# Fitting a nanobody to the SufBD family protein PH0883

A methionine, with its flexible, sulfur-bearing side chain, sits among charged neighbours in a helical stretch of the target, the iron-sulfur cluster assembly SufBD family protein PH0883 from Pyrococcus horikoshii. The binder is a 118-residue nanobody. All structures and outcomes here come from computation, not measurement.

Target sequence: MLLNGEDGSMTIKINHVKEYEALVEIYKKEGLDTSLFGNRIAAIIISGDKIIGLNSVPGVKIRGEEVENGVKADIEIADNVKLPFPIHLCTGYLRSEGYQKVIFNIKIGKNSIVKFTSHCIFPYAKDFSHEALTSIKVGENSWVSYEDEHIHGEGVRMISKTEIELNKNARYTGKFSLTKHRAKELKLEMIANLGERSVLELESKVKAVKDDSVEVREVAYLKGAYSRANLKSTVIAFDEARANVVNEAYGFGDYAKGHVECHEIVKGNADVQTVPLLRVKNDKAELTHEASIGRINEAQLMQLMAKGLTDEEATELIIRGLLGEY

Starting nanobody: EVQLVESGGGLVQPGGSLTLSCAASGFTFSSYALAWYRQAPGKKRELVAGITSGGSTVYMDSVKGRFTISRDNAKNSVYLQMNSLRAEDTAVYYCAKILWYRGSYDYWGQGTLVTVSS

Folding the sequences together gives this model.
Amino acid sequence: MLLNGEDGSMTIKINHVKEYEALVEIYKKEGLDTSLFGNRIAAIIISGDKIIGLNSVPGVKIRGEEVENGVKADIEIADNVKLPFPIHLCTGYLRSEGYQKVIFNIKIGKNSIVKFTSHCIFPYAKDFSHEALTSIKVGENSWVSYEDEHIHGEGVRMISKTEIELNKNARYTGKFSLTKHRAKELKLEMIANLGERSVLELESKVKAVKDDSVEVREVAYLKGAYSRANLKSTVIAFDEARANVVNEAYGFGDYAKGHVECHEIVKGNADVQTVPLLRVKNDKAELTHEASIGRINEAQLMQLMAKGLTDEEATELIIRGLLGEY
Amino acid sequence: EVQLVESGGGLVQPGGSLTLSCAASGFTFSSYALAWYRQAPGKKRELVAGITSGGSTVYMDSVKGRFTISRDNAKNSVYLQMNSLRAEDTAVYYCAKILWYRGSYDYWGQGTLVTVSS
């Protein structure tokens, strides 16, 4: 079924009121921003293979299509649009088992400033596979931020592939976070092509515990002159978890500048591999990398616990110290 | 499946000694830090002593110098030697495997009761 949001009007298609309300309650319980369900917020709200909420605002058109096992959505932002509020992408699955595929095609026009807030909400998942394909094209002189925070149950297998194209002077800042809930099986891939004077900043944070398996690949093709990329990956791995992180930067443009930054925090028998792949294809391009490996000091952890902290509180304090947040 | 079985508790007079034992199974014992906790009636469970995978030890202030934690990786066992026992040491004692991903211990056994009374 094909659904369209109208420009400048609130169009709430609530065919699934109980499921919509359940998502709002999960946001409240998890401390997520419930104002994202407001009338002034461009949004697409997905549960399973159904679009349960859809709203457009001036300058933003959202079109959704219900397909087998999921949803395909086209999101278009006009030229010269500067939004005061984020665009809300909510992808829910409230059953314990199954499969969901979501496809987002996002085009941002010229001279626009927009923020996306994305949440995947799978709190009851025990045996659930999720596939996300996202294409983001950013027009000249536009600035996009995209923040993605997930709520997962104990049995999620997730594959997420994102392609980003930055035109002249475009800027994109992307953040992915899965640190408060079980990763279980995660494969994250982000590939960006940077035009002249464009700027890319990507940050991913993943915590892997128990027998979790995590793969992260972030790639920047610095094709345009004076393009810049900063790729930062943080992996926290405990117990028997395994993680493989590959950050790639290719310097093609004159005076292109790329930086890859990998941070590992490891405890127990966890196995983490981080690989920077830097290829300078132009004598005037500059690519650098930085890596840090932090190990949790068990004696320090237990000393904090002996003073009354829970192991979670003590662990978080040590992690903040290793990341330099003091 | 993780199992931690405590033993060695009993009734002892003030100033006396006891040795507690904990037999562990269901995980790679040598790779984890282990701890002894205690809980007196009406009080919160508190960490008494801990031992890292590498053998370093930590103690709460009130038992330092009186209690000694040790481990035997070949026997998958952790021990607590308690000397110079006091009435305030009366509690149920539990051994625990340290978990990193949650602020709770999912693997509590029945514990072993230590009573210090004349």

Numbering runs sequentially along each chain, without an antibody scheme. Mutations are always in the binder, and residues numbered above 200 are the target's. Each candidate is made from, and compared with, the baseline, the best design so far.

## The binder's CDR loops

Q: What does S56->Y do in CDR2?

A: The starting design cannot be placed reliably on the target, so S56 has no assignable partner. The mutation is predicted to be neutral. Placement stays uncertain, and the baseline stands.

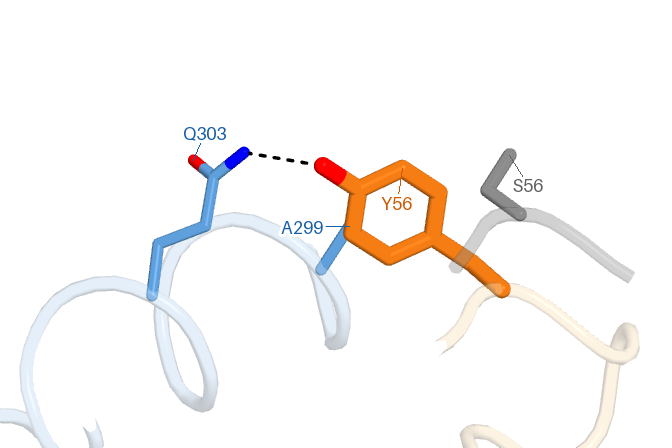
S56->Y near target A299 and Q303, with the old side chain gray, the new one orange and target residues blue. These views use one predicted model apiece and draw its polar contacts as dashes; only those that persist from model to model count as bonds in the text.

Q: How does A33->D + R102->N fare?

A: Neither A33 in CDR1 nor R102 in CDR3 has defined contacts. The candidate is an equally poor predicted binder. Making the loops more negative yields no settled pose, and both mutations are dropped.

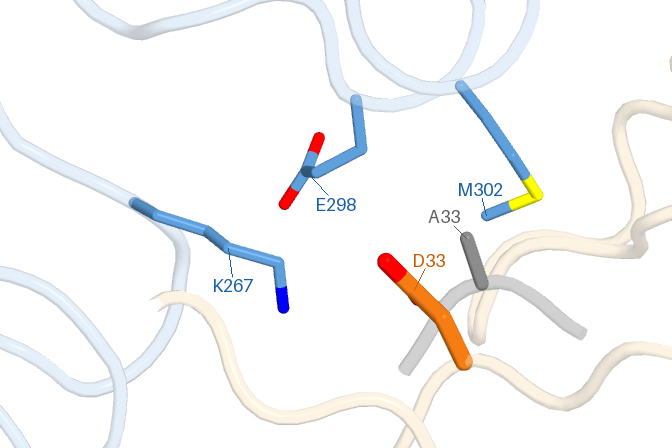
A33->D with target K267, E298 and M302.

Q: What about L99->T in CDR3?

A: L99, also without known partners, gives way to a smaller, polar residue. The effect is predicted to be neutral, the pose remains unresolved, and the baseline is unchanged.

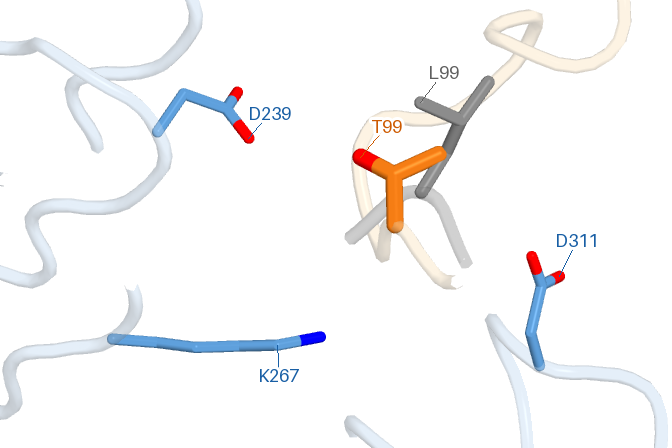
L99->T with target D239, K267 and D311.

Q: And the pair A35->G + L99->T?

A: This also removes a methyl group from A35 in CDR1, whose contacts are likewise undefined. The candidate is just as poor by the score and still lacks a reliable pose. It nevertheless becomes the baseline, carrying both mutations forward.

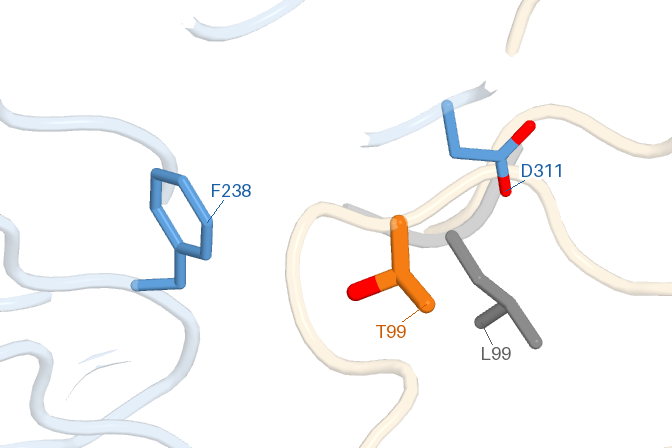
L99->T with target F238 and D311.

## The target's helical face

Q: What follows from S56->R + K97->A + I98->K + T99->L + Y105->W?

A: These alter CDR2 and CDR3, where no contacts can yet be assigned, and restore leucine 99. Predicted affinity increases, and the candidate becomes the baseline.

A defined pose emerges: binder K98 forms a salt bridge with target D311, W105 lies against M305, and R56 rests on A299. A97 and L99 make no lasting contact. Pairing opposite charges and laying a broad ring on methionine plausibly anchor the binder, though no single mutation can be credited.

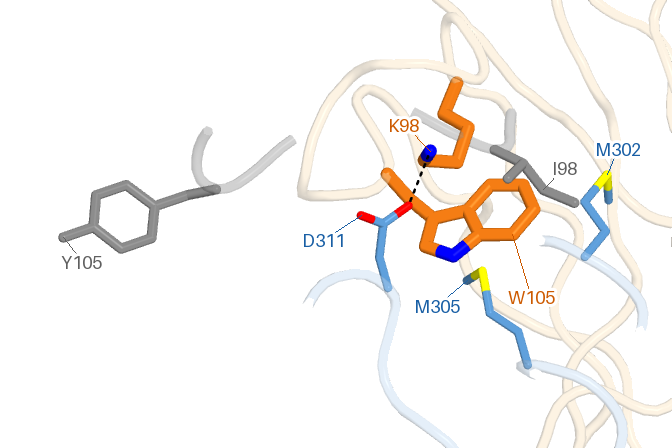
Y105->W + I98->K with target M302, M305 and D311, the old binder superimposed on the new pose.

Q: What is the effect of R56->T + W100->F?

A: R56 touches target A299, while W100 in CDR3 spans K267, G268, I296, E298 and L301. The pair is predicted to weaken binding and is discarded.

T56 still reaches A299, but F100 retains only E298. Backbone hydrogen bonds from binder Y59 to Q303 and from Y101 to K267 also disappear. Phenylalanine's smaller ring probably cannot bridge the target's strand, loops and helix as tryptophan does.

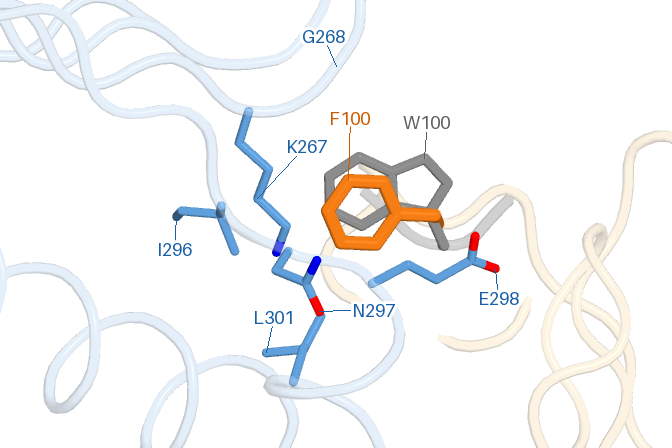
W100->F with target K267, G268, I296, N297, E298 and L301.

Q: How does A33->W + V58->L + W100->K + W105->H compare?

A: A33 sits against target M302, V58 in CDR2 against M302 and Q303, W100 across the patch around I296, and W105 on M305. This is a far poorer predicted binder, and the baseline stays.

No dependable pose survives. Replacing both tryptophans with more polar residues may remove nonpolar packing, while extra bulk at 33 and 58 may crowd M302. These effects cannot be separated.

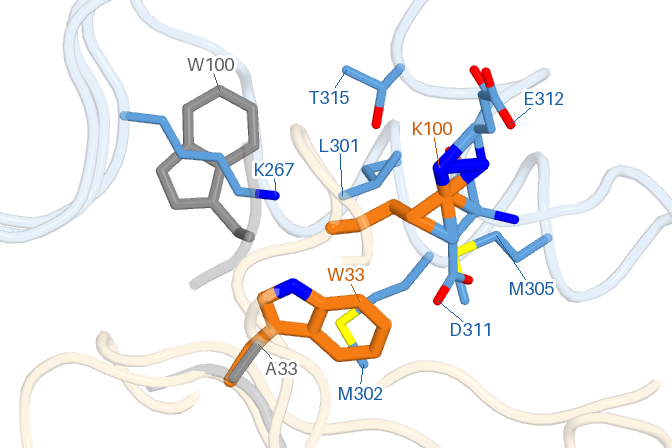
W100->K + A33->W with target residues including K267, L301, M302 and M305, the old binder overlaid on the new pose.

Q: What happens with L34->I + T52->H + V58->L?

A: L34 in CDR1 grazes target M302, T52 in CDR2 fits against E298 and A299, and V58 meets M302 and Q303. Predicted affinity decreases sharply, so none is kept.

The binder again has no reliable placement. CDR2 may lie too close to the helix to accept larger residues. V58->L appears in this candidate and the previous one, which makes it suspect without isolating it.

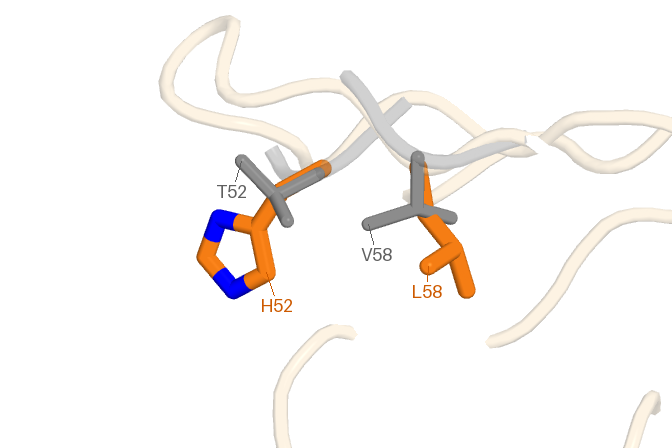
V58->L + T52->H, with the old binder superimposed on the new pose.

## Around the target's acidic residues

Q: What comes of A33->T + R56->T + K64->E + G103->P + S104->G?

A: A33 contacts target M302, R56 contacts A299, and G103 in CDR3 brushes D311. Its neighbour S104 and framework K64 have no consistent partner. The set is predicted to be beneficial and becomes the baseline.

T33 keeps M302 and adds a hydrogen bond to E298, suggesting that a small hydroxyl-bearing residue suits this spot. T56 holds A299, P103 skims D311 and E312, and G104 makes a backbone hydrogen bond to D311. E64 remains unengaged.

Elsewhere, binder D61 gains a salt bridge with K307, V58 reaches A306, and W105 reaches M302. Together these gains seem to outweigh losing the Y59 and Y101 backbone bonds and W100's contact with L301. Since T56 is tolerated here, W100->F looks the likelier cause of the earlier decline with R56->T + W100->F.

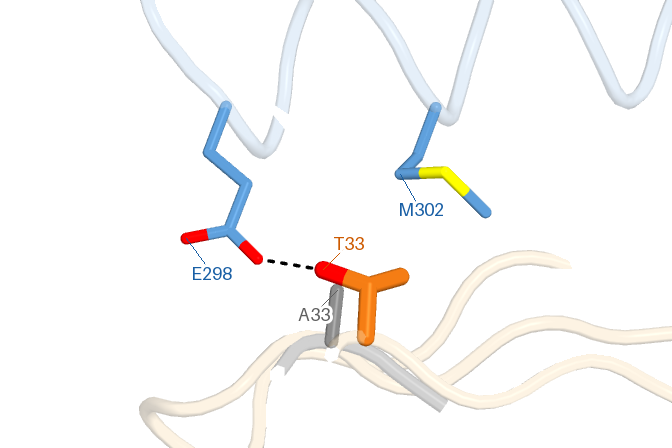
A33->T with target E298 and M302.

Q: What does W100->V + Y101->D + G104->R do to CDR3?

A: W100 covers target K267, I296 and E298, Y101 leans on K267 and G268, and G104 bonds to D311. The combination is predicted to be strongly deleterious and is rejected.

The pose becomes indeterminate. Losing adjacent aromatic rings probably strips away much of the packing, and D101 may be repelled by target D239 and E240. R104 could also contribute.

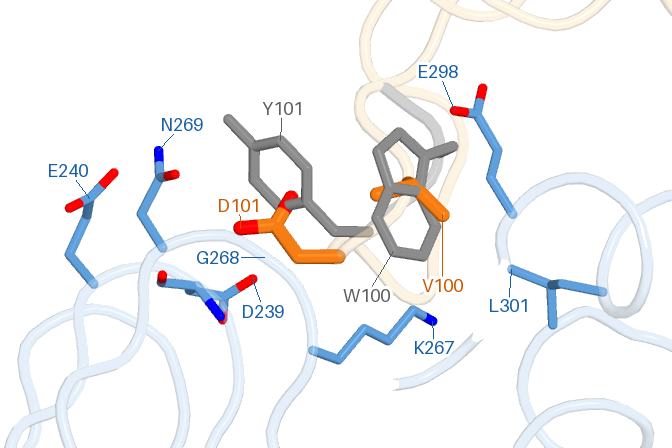
Y101->D + W100->V with target residues including D239, E240, K267 and E298.

Q: How does S31->R + S53->R + R102->K + G104->N turn out?

A: S31 in CDR1 has no regular contact, and S53 in CDR2 hydrogen-bonds to target E298 through both backbone and side chain. R102 lightly touches D311, to which G104 bonds. The candidate is a better predicted binder and is adopted.

R53 keeps the backbone bond, lies along E298 and forms a salt bridge with it, while K102 pairs with D239. Binder Y101 now meets D239 and regains its backbone bond to K267, and P103 settles against D311. N104 gives up the D311 bond and only grazes E312, and R31 finds no partner. Matching positive side chains to target acids is the likely benefit, although the mutations are not tested separately.

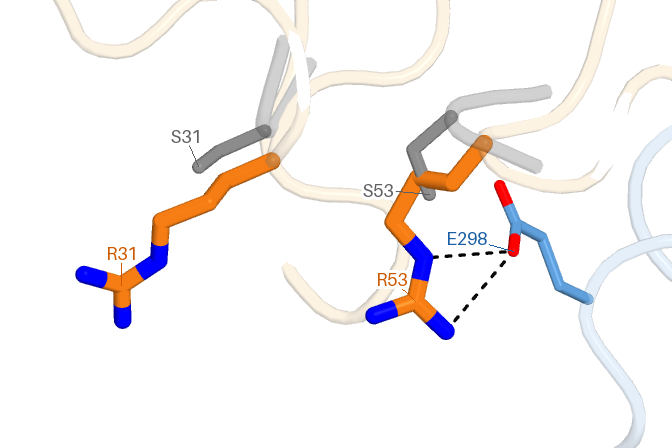
S53->R + S31->R with target E298.

## CDR1 and CDR3 side chains

Q: What is the result of R31->K + L99->I?

A: Neither old residue touches the target consistently. These conservative mutations are predicted to strengthen binding, and both enter the baseline. K31 and I99 also lack stable partners, so contacts do not explain the gain.

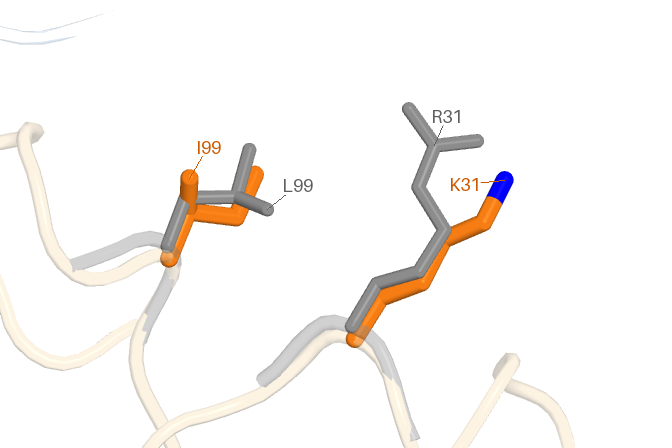
A close-up of R31->K + L99->I in the binder.

Q: Where does T33->S + I99->V + K102->R lead?

A: T33 engages target E298 and M302, I99 has no persistent contact, and K102 pairs with D239. The candidate is slightly inferior by the score and is set aside.

S33 preserves both interactions, and V99 stays unengaged. R102 merely brushes D239 and D311, and binder W105 loses M302. The missing salt bridge and reduced packing may explain the small decline, and positive charge alone seems insufficient to secure that bridge.

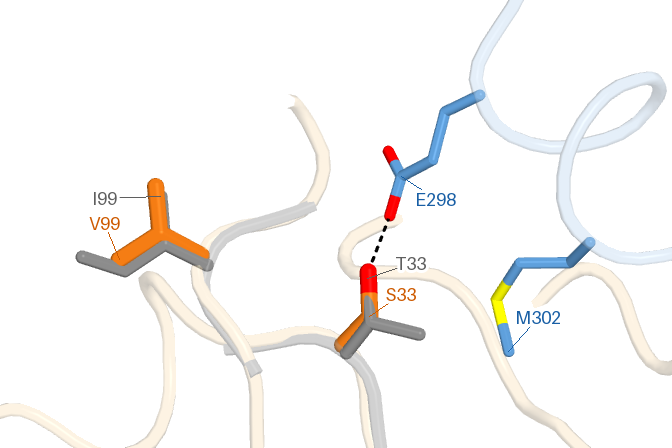
T33->S + I99->V with target E298 and M302.

Q: What does W100->L do on its own?

A: W100 rests against target K267, I296, E298 and L301. Predicted affinity decreases greatly, and the baseline is retained.

With leucine, the binder cannot be positioned reliably. This isolates the tryptophan's importance and suggests that hydrophobicity is not enough: the patch appears to need a broad, flat ring, consistent with the phenylalanine, lysine and valine candidates.

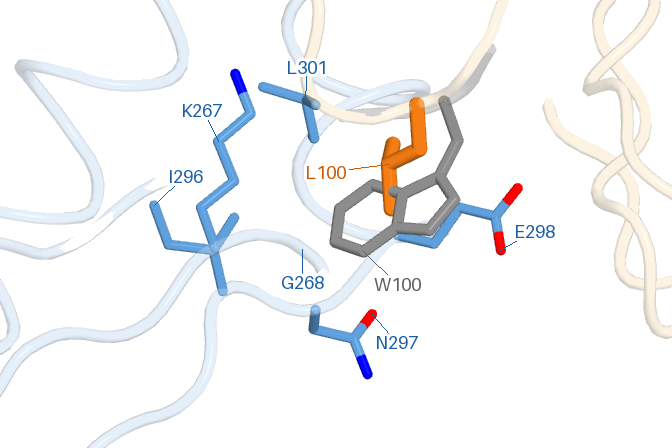
W100->L with target K267, G268, I296, N297, E298 and L301.

## The whole interface

The best design is the baseline reached with R31->K + L99->I. It is a far better predicted binder than the start, with moderate confidence in its modelled interface.

Final nanobody: EVQLVESGGGLVQPGGSLTLSCAASGFTFSKYTLGWYRQAPGKKRELVAGITRGGTTVYMDSVEGRFTISRDNAKNSVYLQMNSLRAEDTAVYYCAAKIWYKPNWDYWGQGTLVTVSS

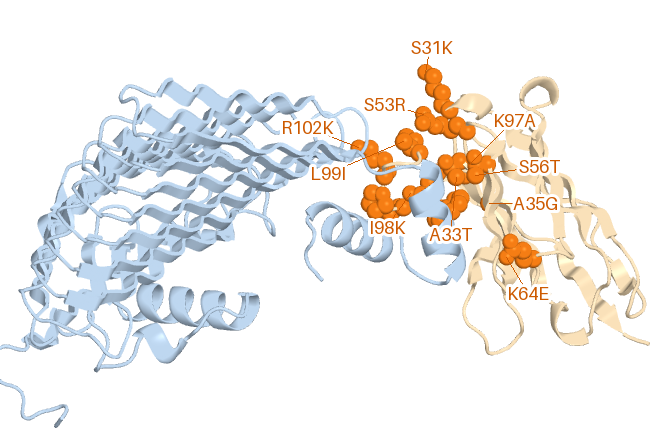
The final complex, with the target pale blue, the binder pale orange and side chains that differ from the start as orange spheres.

The predictions favor an aromatic core in CDR3. Binder W100 spans target K267, I296, E298 and L301, and W105 covers M302 and M305. Y101 lies against D239, K267 and G268 while hydrogen-bonding to E240 and N269.

Around that core they favor complementary charges: binder R53 with target E298, K98 with D311, K102 with D239, and D61 with K307. Compact side chains suit the helical surface, with T33 at E298 and M302, T52 and T56 at A299, V58 along M302, Q303 and A306, and P103 at D311 and E312. Framework L47 adds nonpolar contact with M305 and A306.

Most of these preferences rest on grouped mutations or modelled contacts alone. The predictions caution against extra bulk at binder positions 33, 52 and 58 and an acid at 101, and most clearly against replacing W100.